The starting design was an antibody Fv set against the mannitol-specific phosphotransferase enzyme IIA component, with its light chain supplying most of the contacts. The structures and binding effects described here are model predictions, and experiments might show otherwise.

Target sequence: MSNVLEPAQIRVGGIASSVEEAIAEAAGILVAAGAVTPEYQGYMLEREKSVSTYMGNLLAIPHGTNEGKDTILDSALSFVRYDAPIDWAGNEVRFVVGIAGKDGGHLEILSKIAIIFSDDDEVQKLLDAPDAEALYALLAEVNEA

Starting design: VH: QVQLQESGPGLVAPSQSLSITCTVSGFSLKKSEVNWVRQPPGKGLEWLGMIRGGGTTNYNSALKSRLSISKDNSKSQVFLKMNSLHTDDTARYYCARELLKIFDYWGQGTTVTVSS VL: DIVLTQSPASLSASVGETVTITCRASGNIGQFLAWYQQKQGKSPQLLVYYVDNLADGVPSRFSGSGSGTQYSLKINSLQPDDFGSYYCQHSSDSTTFGGGTKLEIK

Predicted complex (target, then binder):
């Protein structure tokens, strides 16, 4: 069973300050994980320009257009927390979760992220986590089958 | 493995109350949202209301005075109650899990006929 | 409250044709628009979520698009299995459905 999230895919203190930079940061993590080809970043940018992936509760979920599905090699996500919020289409974002779902697997990954982010106490724990290991522990259920 | 199944009375007289149970499996009601939707014969889908993981509810404003949604987390059951039934309330009633503002799993639905 | 106006209400088309169904929202709904397919006598099934993402198992001849207040579902090269009813949906604190589009074989 391959996990969709490993500790190496989590970044505390992301360096981006704009939507485009944050998408590039998320895509770079997914490329480094071997989950997507470099072209996936362009499809993620295209999708965000079409309609924003802001989800509420400090969260954005950049992902590629359906036309970019062949650039997805394996299911994975990236998780980046930002110390300073990013202005994401007029909204504050502190968490950018890049999503790649092989063969239409996006929704299952999204459901587990959504359950965590629908709970304000869990979001506060994610904000307060001291390092990537603590974030990984809070997010570990995304790897459950 | 996510499943929802509605169980209701079938036939109910006008002016009486409707009670439908949605039994769920494969997910936790404590952390999930469940919605009720009905469909009169030959007509479209009408949202009735929802209950959140924490137990708060929201209802279709046109029907709010007649609706009550509750749940029992330990039994994995969600309950719909509708008072003061009319023949117009004849419909197929569905429960559905809401995931990130979309309904990803639906029950098979149960038909309720309101008739003397 | 958001109102979804879906058109056309009914549509006849032949196998192999391409059809487009539209959904107009009374206000900006962003990415929170989904499409459901319902075959005769069955429950609705998720078809498209967040405007343009295909649900698991949905063929690539389906596509969604739109932003702001105007959204569309396009079905290329209609197959016999595609006939049925289609509903757009928006969810926030409450949920609303479009009036539906019945797609029938010509």
């Amino acid at each position: 069973m391959s996990n969709v999230l490993e500790p190496a895919q989590i970044r505390v203190g992301g360096i981006a300050s704009s939507v485009e930079e944050a998408i590039a940061e998320a895509a770079g993590i997914l490329v480094a994980a071997g989950a997507v080809t470099p072209e996936y970043q362009g499809y993620m940018l295209e999708r965000e320009k079409s309609v924003s992936t802001y989800m509420g509760n400090l969260l954005a979920i950049p992902h590629g257009t359906n036309e970019g599905k062949d650039t997805i090699l394996d299911s994975a996500l990236s998780f980046v927390r930002y110390d300073a919020p990013i202005d994401w289409a007029g909204n504050e974002v502190r968490f950018v979760v890049g999503i790649a779902g092989k063969d239409g697997g996006h929704l299952e990954i999204l459901s587990k992220i959504a359950i965590i982010f629908s709970d304000d106490d869990e979001v506060q724990k994610l904000l307060d986590a001291p390092d990537a290991e603590a974030l990984y522990a809070l997010l570990a259920e995304v790897n459950e089958a | 493995q996510v499943q929802l199944q509605e169980s209701g009375p079938g036939l109910v007289a006008p002016s009486q109350s409707l009670s439908i149970t949605c039994t769920v499996s494969g997910f936790s009601l404590k952390k999930s949202e469940v919605n009720w939707v009905r469909q009169p014969p030959g007509k479209g889908l009408e949202w009735l209301g929802m209950i959140r993981g924490g137990g708060t509810t929201n209802y279709n404003s046109a029907l709010k005075s007649r609706l009550s949604i509750s749940k029992d987390n330990s039994k994995s059951q969600v309950f719909l109650k509708m008072n003061s039934l009319h023949t117009d309330d004849t419909a197929r009633y569905y429960c559905a899990r809401e995931l990130l503002k979309i309904f990803d799993y639906w029950g098979q639905g149960t038909t309720v006929t309101v008739s003397s | 409250d958001i109102v979804l106006t879906q058109s056309p209400a009914s549509l006849s088309a032949s196998v192999g044709e391409t059809v487009t169904i539209t959904c107009r929202a009374s206000g900006n709904i962003g990415q929170f628009l989904a499409w459901y397919q319902q075959k005769q006598g069955k429950s609705p099934q998720l078809l498209v979520y967040y405007v343009d993402n295909l649900a698991d198992g949905v063929p690539s001849r389906f596509s969604g698009s739109g932003s702001g207040t105007q959204y569309s579902l396009k079905i290329n090269s209609l197959q016999p299995d595609d006939f049925g009813s289609y509903y757009c949906q928006h969810s926030s604190d409450s949920t609303t459905f479009g009036g539906g589009t019945k797609l029938e074989i010509k």

Numbering runs sequentially along each chain, and residues not marked heavy or light belong to the target. Light CDR-L1 and CDR-L2 gathered around R47, V51, M55 and H63, while heavy CDR-H1 and CDR-H3 leaned on the helix bearing L110, S111, A114 and I115.

The first design introduced heavy E33W and G54K, at positions with no lasting target contact. It was predicted to bind better and became the baseline. The tryptophan rested on S118, and the lysine formed salt bridges with D119 and D121. Exchanging an acid for a base across these loops probably suited the acidic patch, although neither mutation was tested alone.

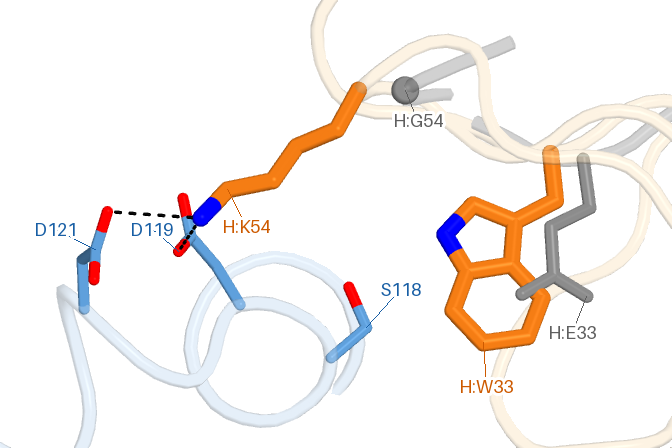
Heavy E33W and G54K beside target S118, D119 and D121, with old side chains gray, new ones orange and target residues blue. Here and below, any dashes link polar atoms that lie close in one sampled model; the text follows the consensus of the predictions, so the two can differ.

Light G30W and D52Q replaced a glycine that grazed target V51 and an aspartate that formed a salt bridge with R47. Predicted binding was far worse. The tryptophan gained no real contact. The glutamine hydrogen-bonded to S50 and still lay against R47, but could not pair with its charge, a likely source of the loss.

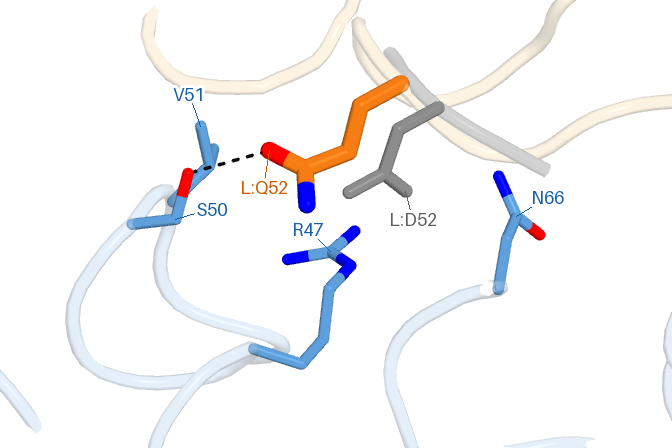
Light D52Q with target R47, S50, V51 and N66.

Heavy S32P came with light F32L and Y50E. The serine had brushed I115, the phenylalanine had packed against M55, and the tyrosine had covered M55, I61 and L110. This design was predicted to bind far worse. The pose shifted, with the leucine on target V51, the glutamate bonded to H63 and the proline scarcely engaged. Stripping both rings from a hydrophobic patch plausibly unseated the binder.

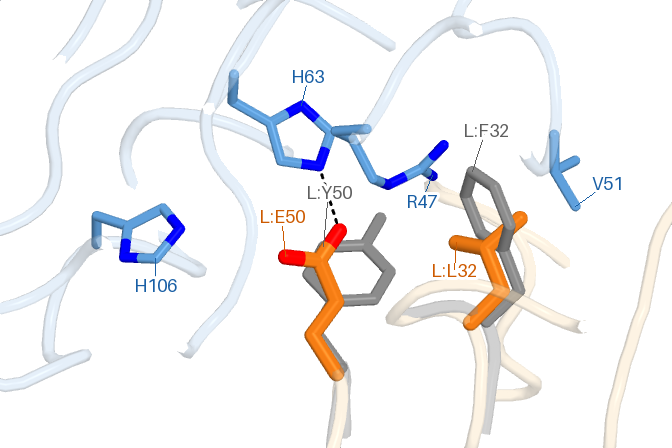
Light Y50E and F32L near target R47, V51, H63 and H106, with the old binder laid onto the new pose.

Light Q31W and D52H altered a glutamine that hydrogen-bonded to R47 and the backbone of T53 and Y54, along with the aspartate paired with R47. The prediction was for far worse binding. No reliable pose emerged, so the loss of those polar contacts is only a possible explanation.

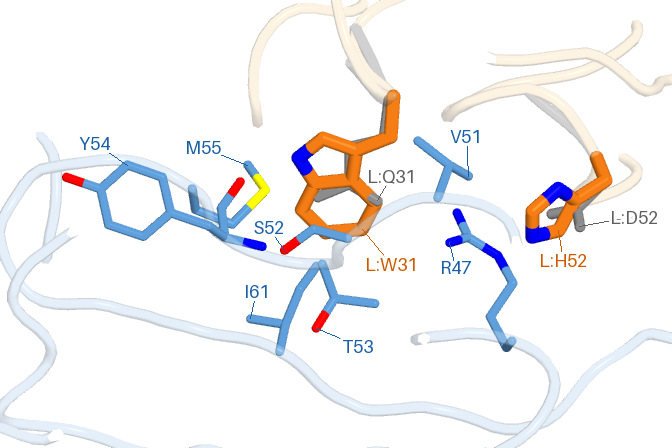
Light Q31W and D52H laid onto the earlier pose, beside target R47, V51 through M55, and I61.

Heavy W33S and L100F changed the tryptophan on S118 and a leucine touching M55 and A114. Predicted binding was essentially unchanged, and the baseline stood. The serine lost contact, while the phenylalanine kept the leucine's partners. Either the tryptophan contributed little or the new ring offset its loss.

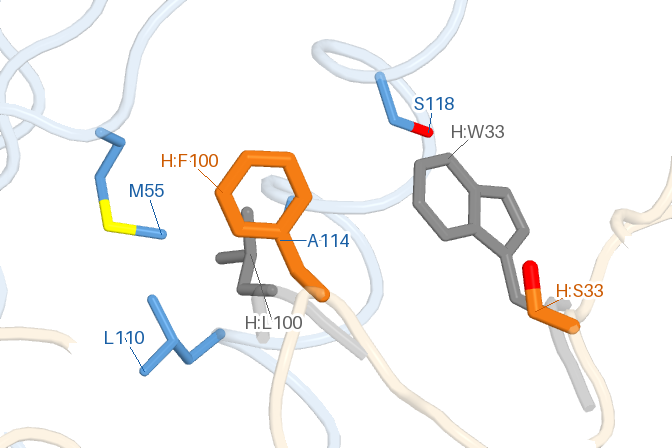
Heavy L100F and W33S with target M55, L110, A114 and S118.

The next design combined heavy L99I with light N53D and S94T. The leucine had lain on S111 and I115, the asparagine had hydrogen-bonded to H63, and the serine had no steady partner. It was predicted to bind better, and all three mutations entered the baseline. The isoleucine met S111 and A114, and the threonine stayed clear of the target. The aspartate kept the bond to H63 and added a salt bridge with R47, the likeliest source of the gain.

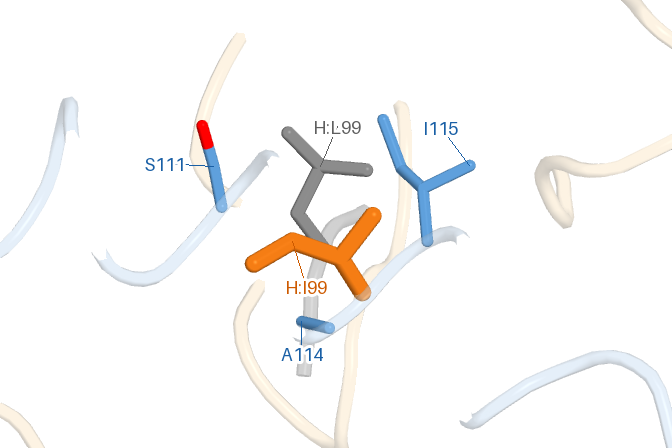
Heavy L99I against target S111, A114 and I115.

Heavy I102F enlarged a residue that skimmed L107 and L110, while light D53S removed the aspartate linking R47 and H63. Binding was predicted to be worse. The phenylalanine settled on both leucines, but the serine lost the salt bridge and hydrogen bond, which apparently outweighed the extra packing.

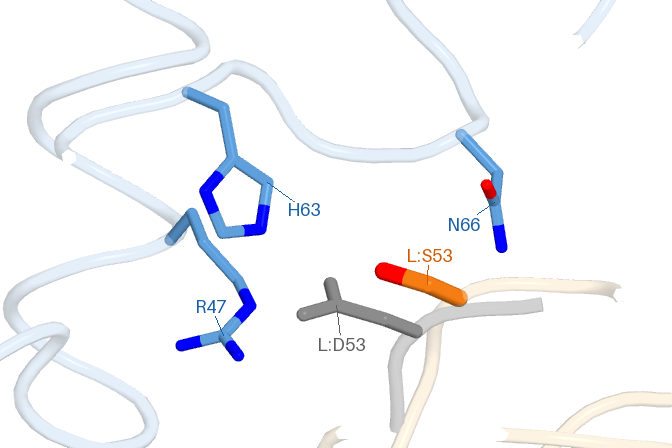
Light D53S near target R47, H63 and N66.

Heavy R97I accompanied light Y50F and D53N, changing an arginine at the fringe of S111 and I115, the tyrosine on M55 and I61, and the same aspartate. This design, too, was predicted to bind worse. The isoleucine made no steady contact, and the phenylalanine preserved the tyrosine's contacts. The asparagine bonded to H63 but not R47, again suggesting that charge mattered here.

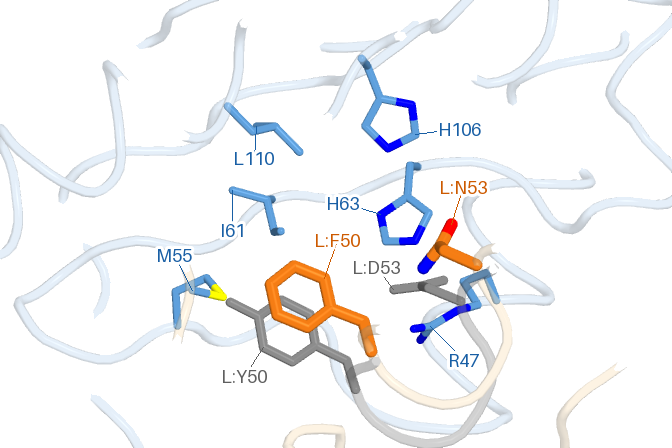
Light Y50F and D53N with target R47, M55, I61, H63, H106 and L110.

Heavy K31R and L100W were joined by light Y49G. The lysine had touched I115 and paired with E141, the leucine had rested on A114, and the framework tyrosine on L107. Predicted binding stayed about level, and the baseline was retained. The arginine kept the lysine's partners, and the glycine all but left L107. The tryptophan spread across M55, G56, N57, L59, A114, F117 and S118 and bonded to the M55 backbone, perhaps compensating for the missing tyrosine.

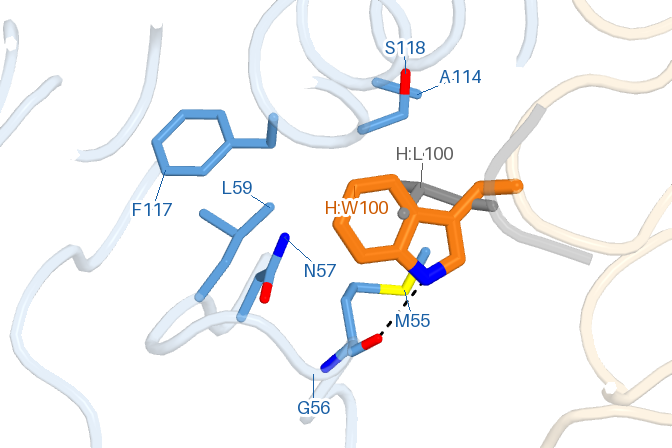
Heavy L100W among target M55, G56, N57, L59, A114, F117 and S118.

Heavy L100I and light Y50A replaced the leucine on A114 and the tyrosine on M55 and I61. The pair was predicted to bind worse. The isoleucine reached M55, L110 and A114. The alanine kept a backbone hydrogen bond to R47 but lost the ring's packing, and light F32 also left M55, so the hydrophobic patch was probably too poorly covered.

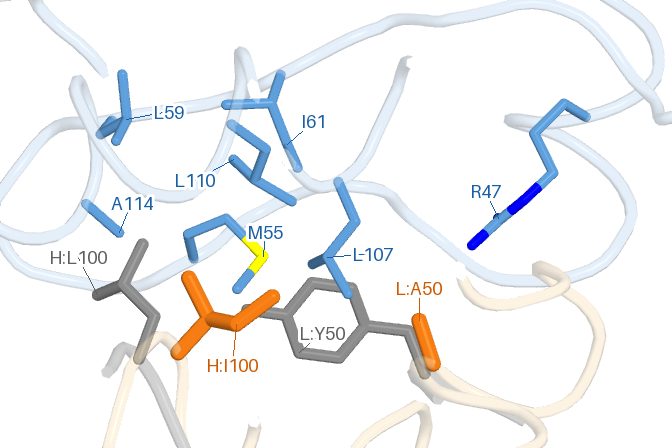
Heavy L100I and light Y50A with target R47, M55, L59, I61, L107, L110 and A114.

Heavy S32I and light D53Q changed the serine near I115 and the aspartate between R47 and H63. The result was worse predicted binding. The isoleucine packed against I115, while the glutamine lay on H63 without a salt bridge or hydrogen bond. Every neutral replacement of this aspartate also cost light D52 its bond to S50 and light L54 its contact with N66, suggesting that it helped seat the whole loop.

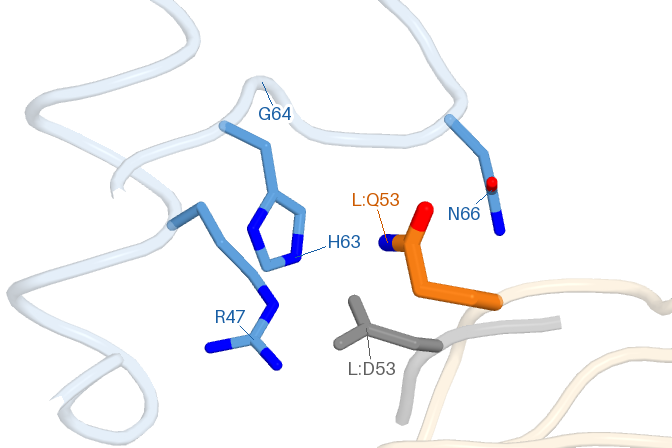
Light D53Q beside target R47, H63, G64 and N66.

Light F32L and D56M replaced the ring on M55 and an aspartate that bonded to the backbone of L107 and E108, despite the nearby charge of E108. The design was predicted to bind far worse. The leucine lost the target, and the methionine only skimmed D103, G104 and G105. Either the lost packing or the lost hydrogen bonds could have been responsible.

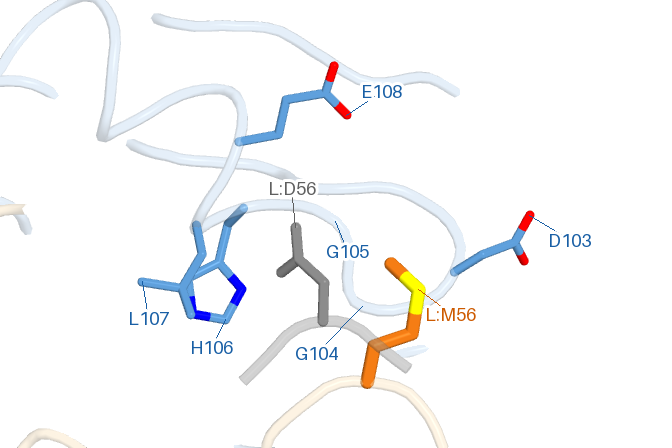
Light D56M along target D103 through E108.

Light F32L was then paired with light Y49F, which removed only a hydroxyl from the tyrosine on L107. Once more, predicted binding was far worse. The new phenylalanine still rested on L107, whereas the leucine again failed to reach M55, making light F32L the likelier cause.

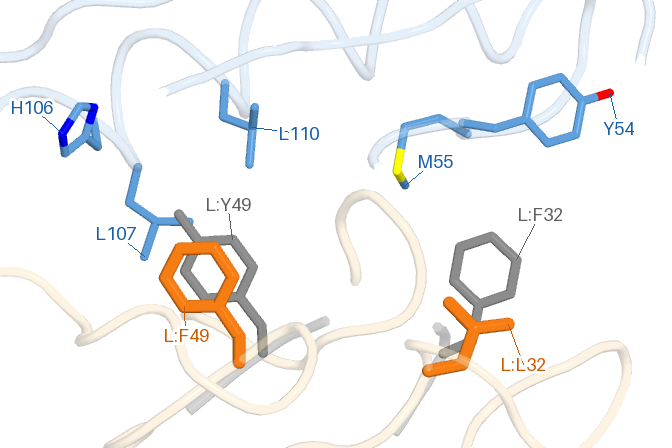
Light Y49F and F32L with target Y54, M55, H106, L107 and L110.

Heavy G53N and L100I changed a glycine with no steady contact and the leucine on A114. Predicted to bind better, this design became the baseline. The asparagine just brushed S118 and D119, and the isoleucine spanned M55 and A114. That packing may have helped, now that light Y50 was intact, but the contacts changed too little to explain the gain clearly.

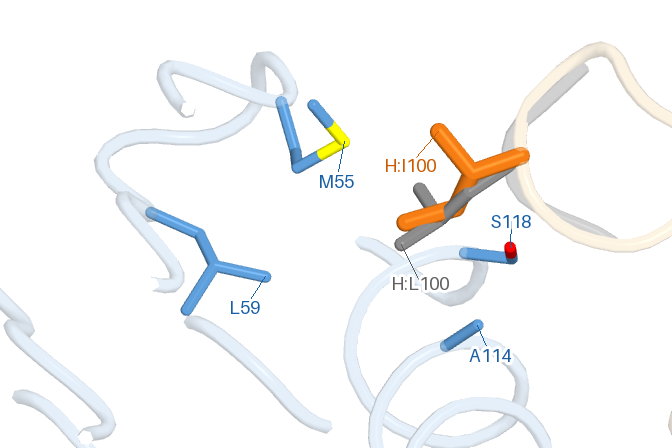
Heavy L100I with target M55, L59, A114 and S118.

Heavy I99K and light F32I and Y49W replaced residues lying on S111, on M55, and on H106 and L107, respectively. Far worse binding was predicted. The lysine hydrogen-bonded to S111 and the tryptophan reached L110, but the tyrosine's bond to H106 was gone and the isoleucine hardly met M55. As with leucine, an aliphatic side chain seemed a poor substitute for light F32.

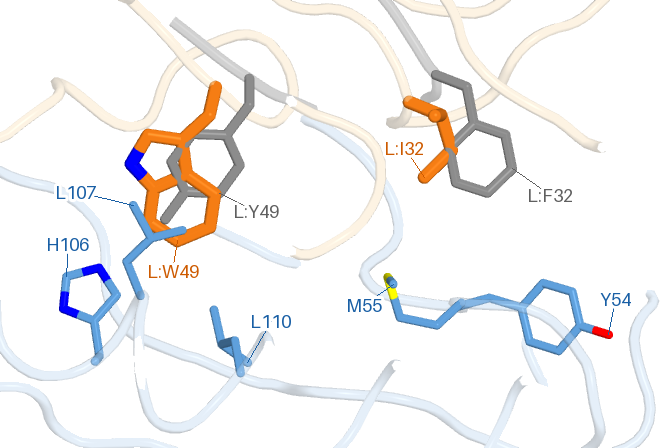
Light Y49W and F32I near target Y54, M55, H106, L107 and L110.

Heavy I100R and light L54V altered the isoleucine on M55 and A114 and a leucine on N66. This combination was predicted to bind far worse. Both positions kept their partners, and the arginine bonded to the M55 backbone, though light Y50 lost its backbone bond to R47. Placing a charge in a largely nonpolar site may have been costly, since only hydrophobic residues had been tolerated there.

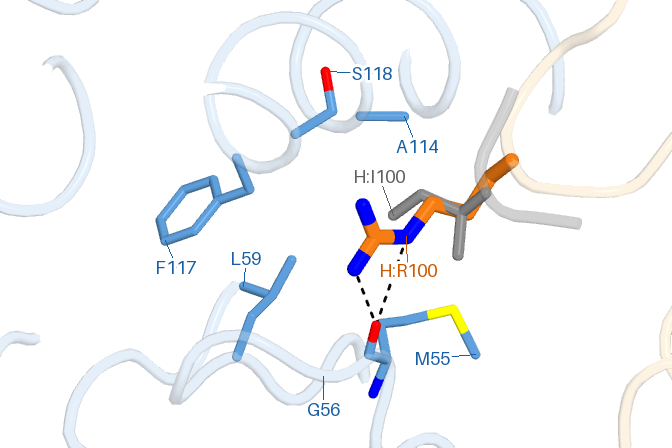
Heavy I100R among target M55, G56, L59, A114, F117 and S118.

Heavy W33E and light V51W replaced the tryptophan on S118 and a valine packed against target V51. The design was predicted to bind far worse. The glutamate made no lasting contact and returned a negative charge to the acidic side of the site. The new tryptophan touched S50 and target V51, but its bulk may have displaced the loop, as light Y50 and D52 lost contacts with R47.

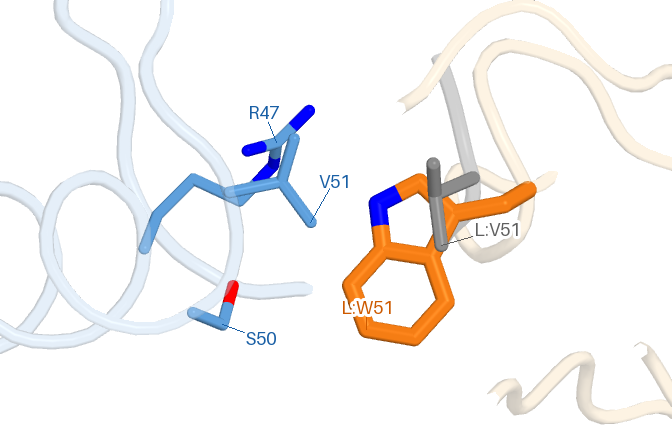
Light V51W beside target R47, S50 and V51.

The best design overall carried heavy E33W, G53N, G54K, L99I and L100I with light N53D and S94T. It had a confidently modelled interface and was predicted to bind far better than the start.

Final design: VH: QVQLQESGPGLVAPSQSLSITCTVSGFSLKKSWVNWVRQPPGKGLEWLGMIRNKGTTNYNSALKSRLSISKDNSKSQVFLKMNSLHTDDTARYYCAREIIKIFDYWGQGTTVTVSS VL: DIVLTQSPASLSASVGETVTITCRASGNIGQFLAWYQQKQGKSPQLLVYYVDDLADGVPSRFSGSGSGTQYSLKINSLQPDDFGSYYCQHSSDTTTFGGGTKLEIK

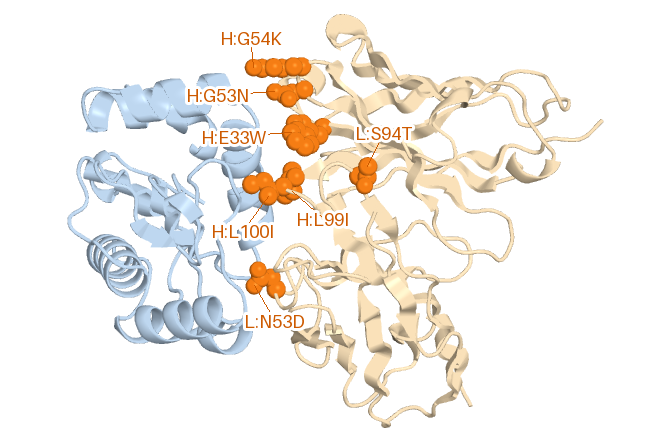
The final complex, with the target pale blue, the binder pale orange and side chains that differ from the start as orange spheres.

Because mutations always came in groups, the preferences of single positions remain inferences. The predictions favored aspartates at light 52 and 53 facing R47 and H63, and aromatic rings at light 32 and 50 covering M55 and, for the latter, I61. They favored a hydrophobic residue at heavy 100 between M55 and A114, with isoleucine in the best design and room for a ring. Lysine at heavy 54 suited D119 and D121, and a basic residue at heavy 31 paired with E141. Above all, the predictions argued against neutralizing either aspartate or removing either ring. More tentatively, they disfavored a charge at heavy 100, an acid at heavy 33, bulk at light 51, and loss of the polar side chains at light 31 and 56.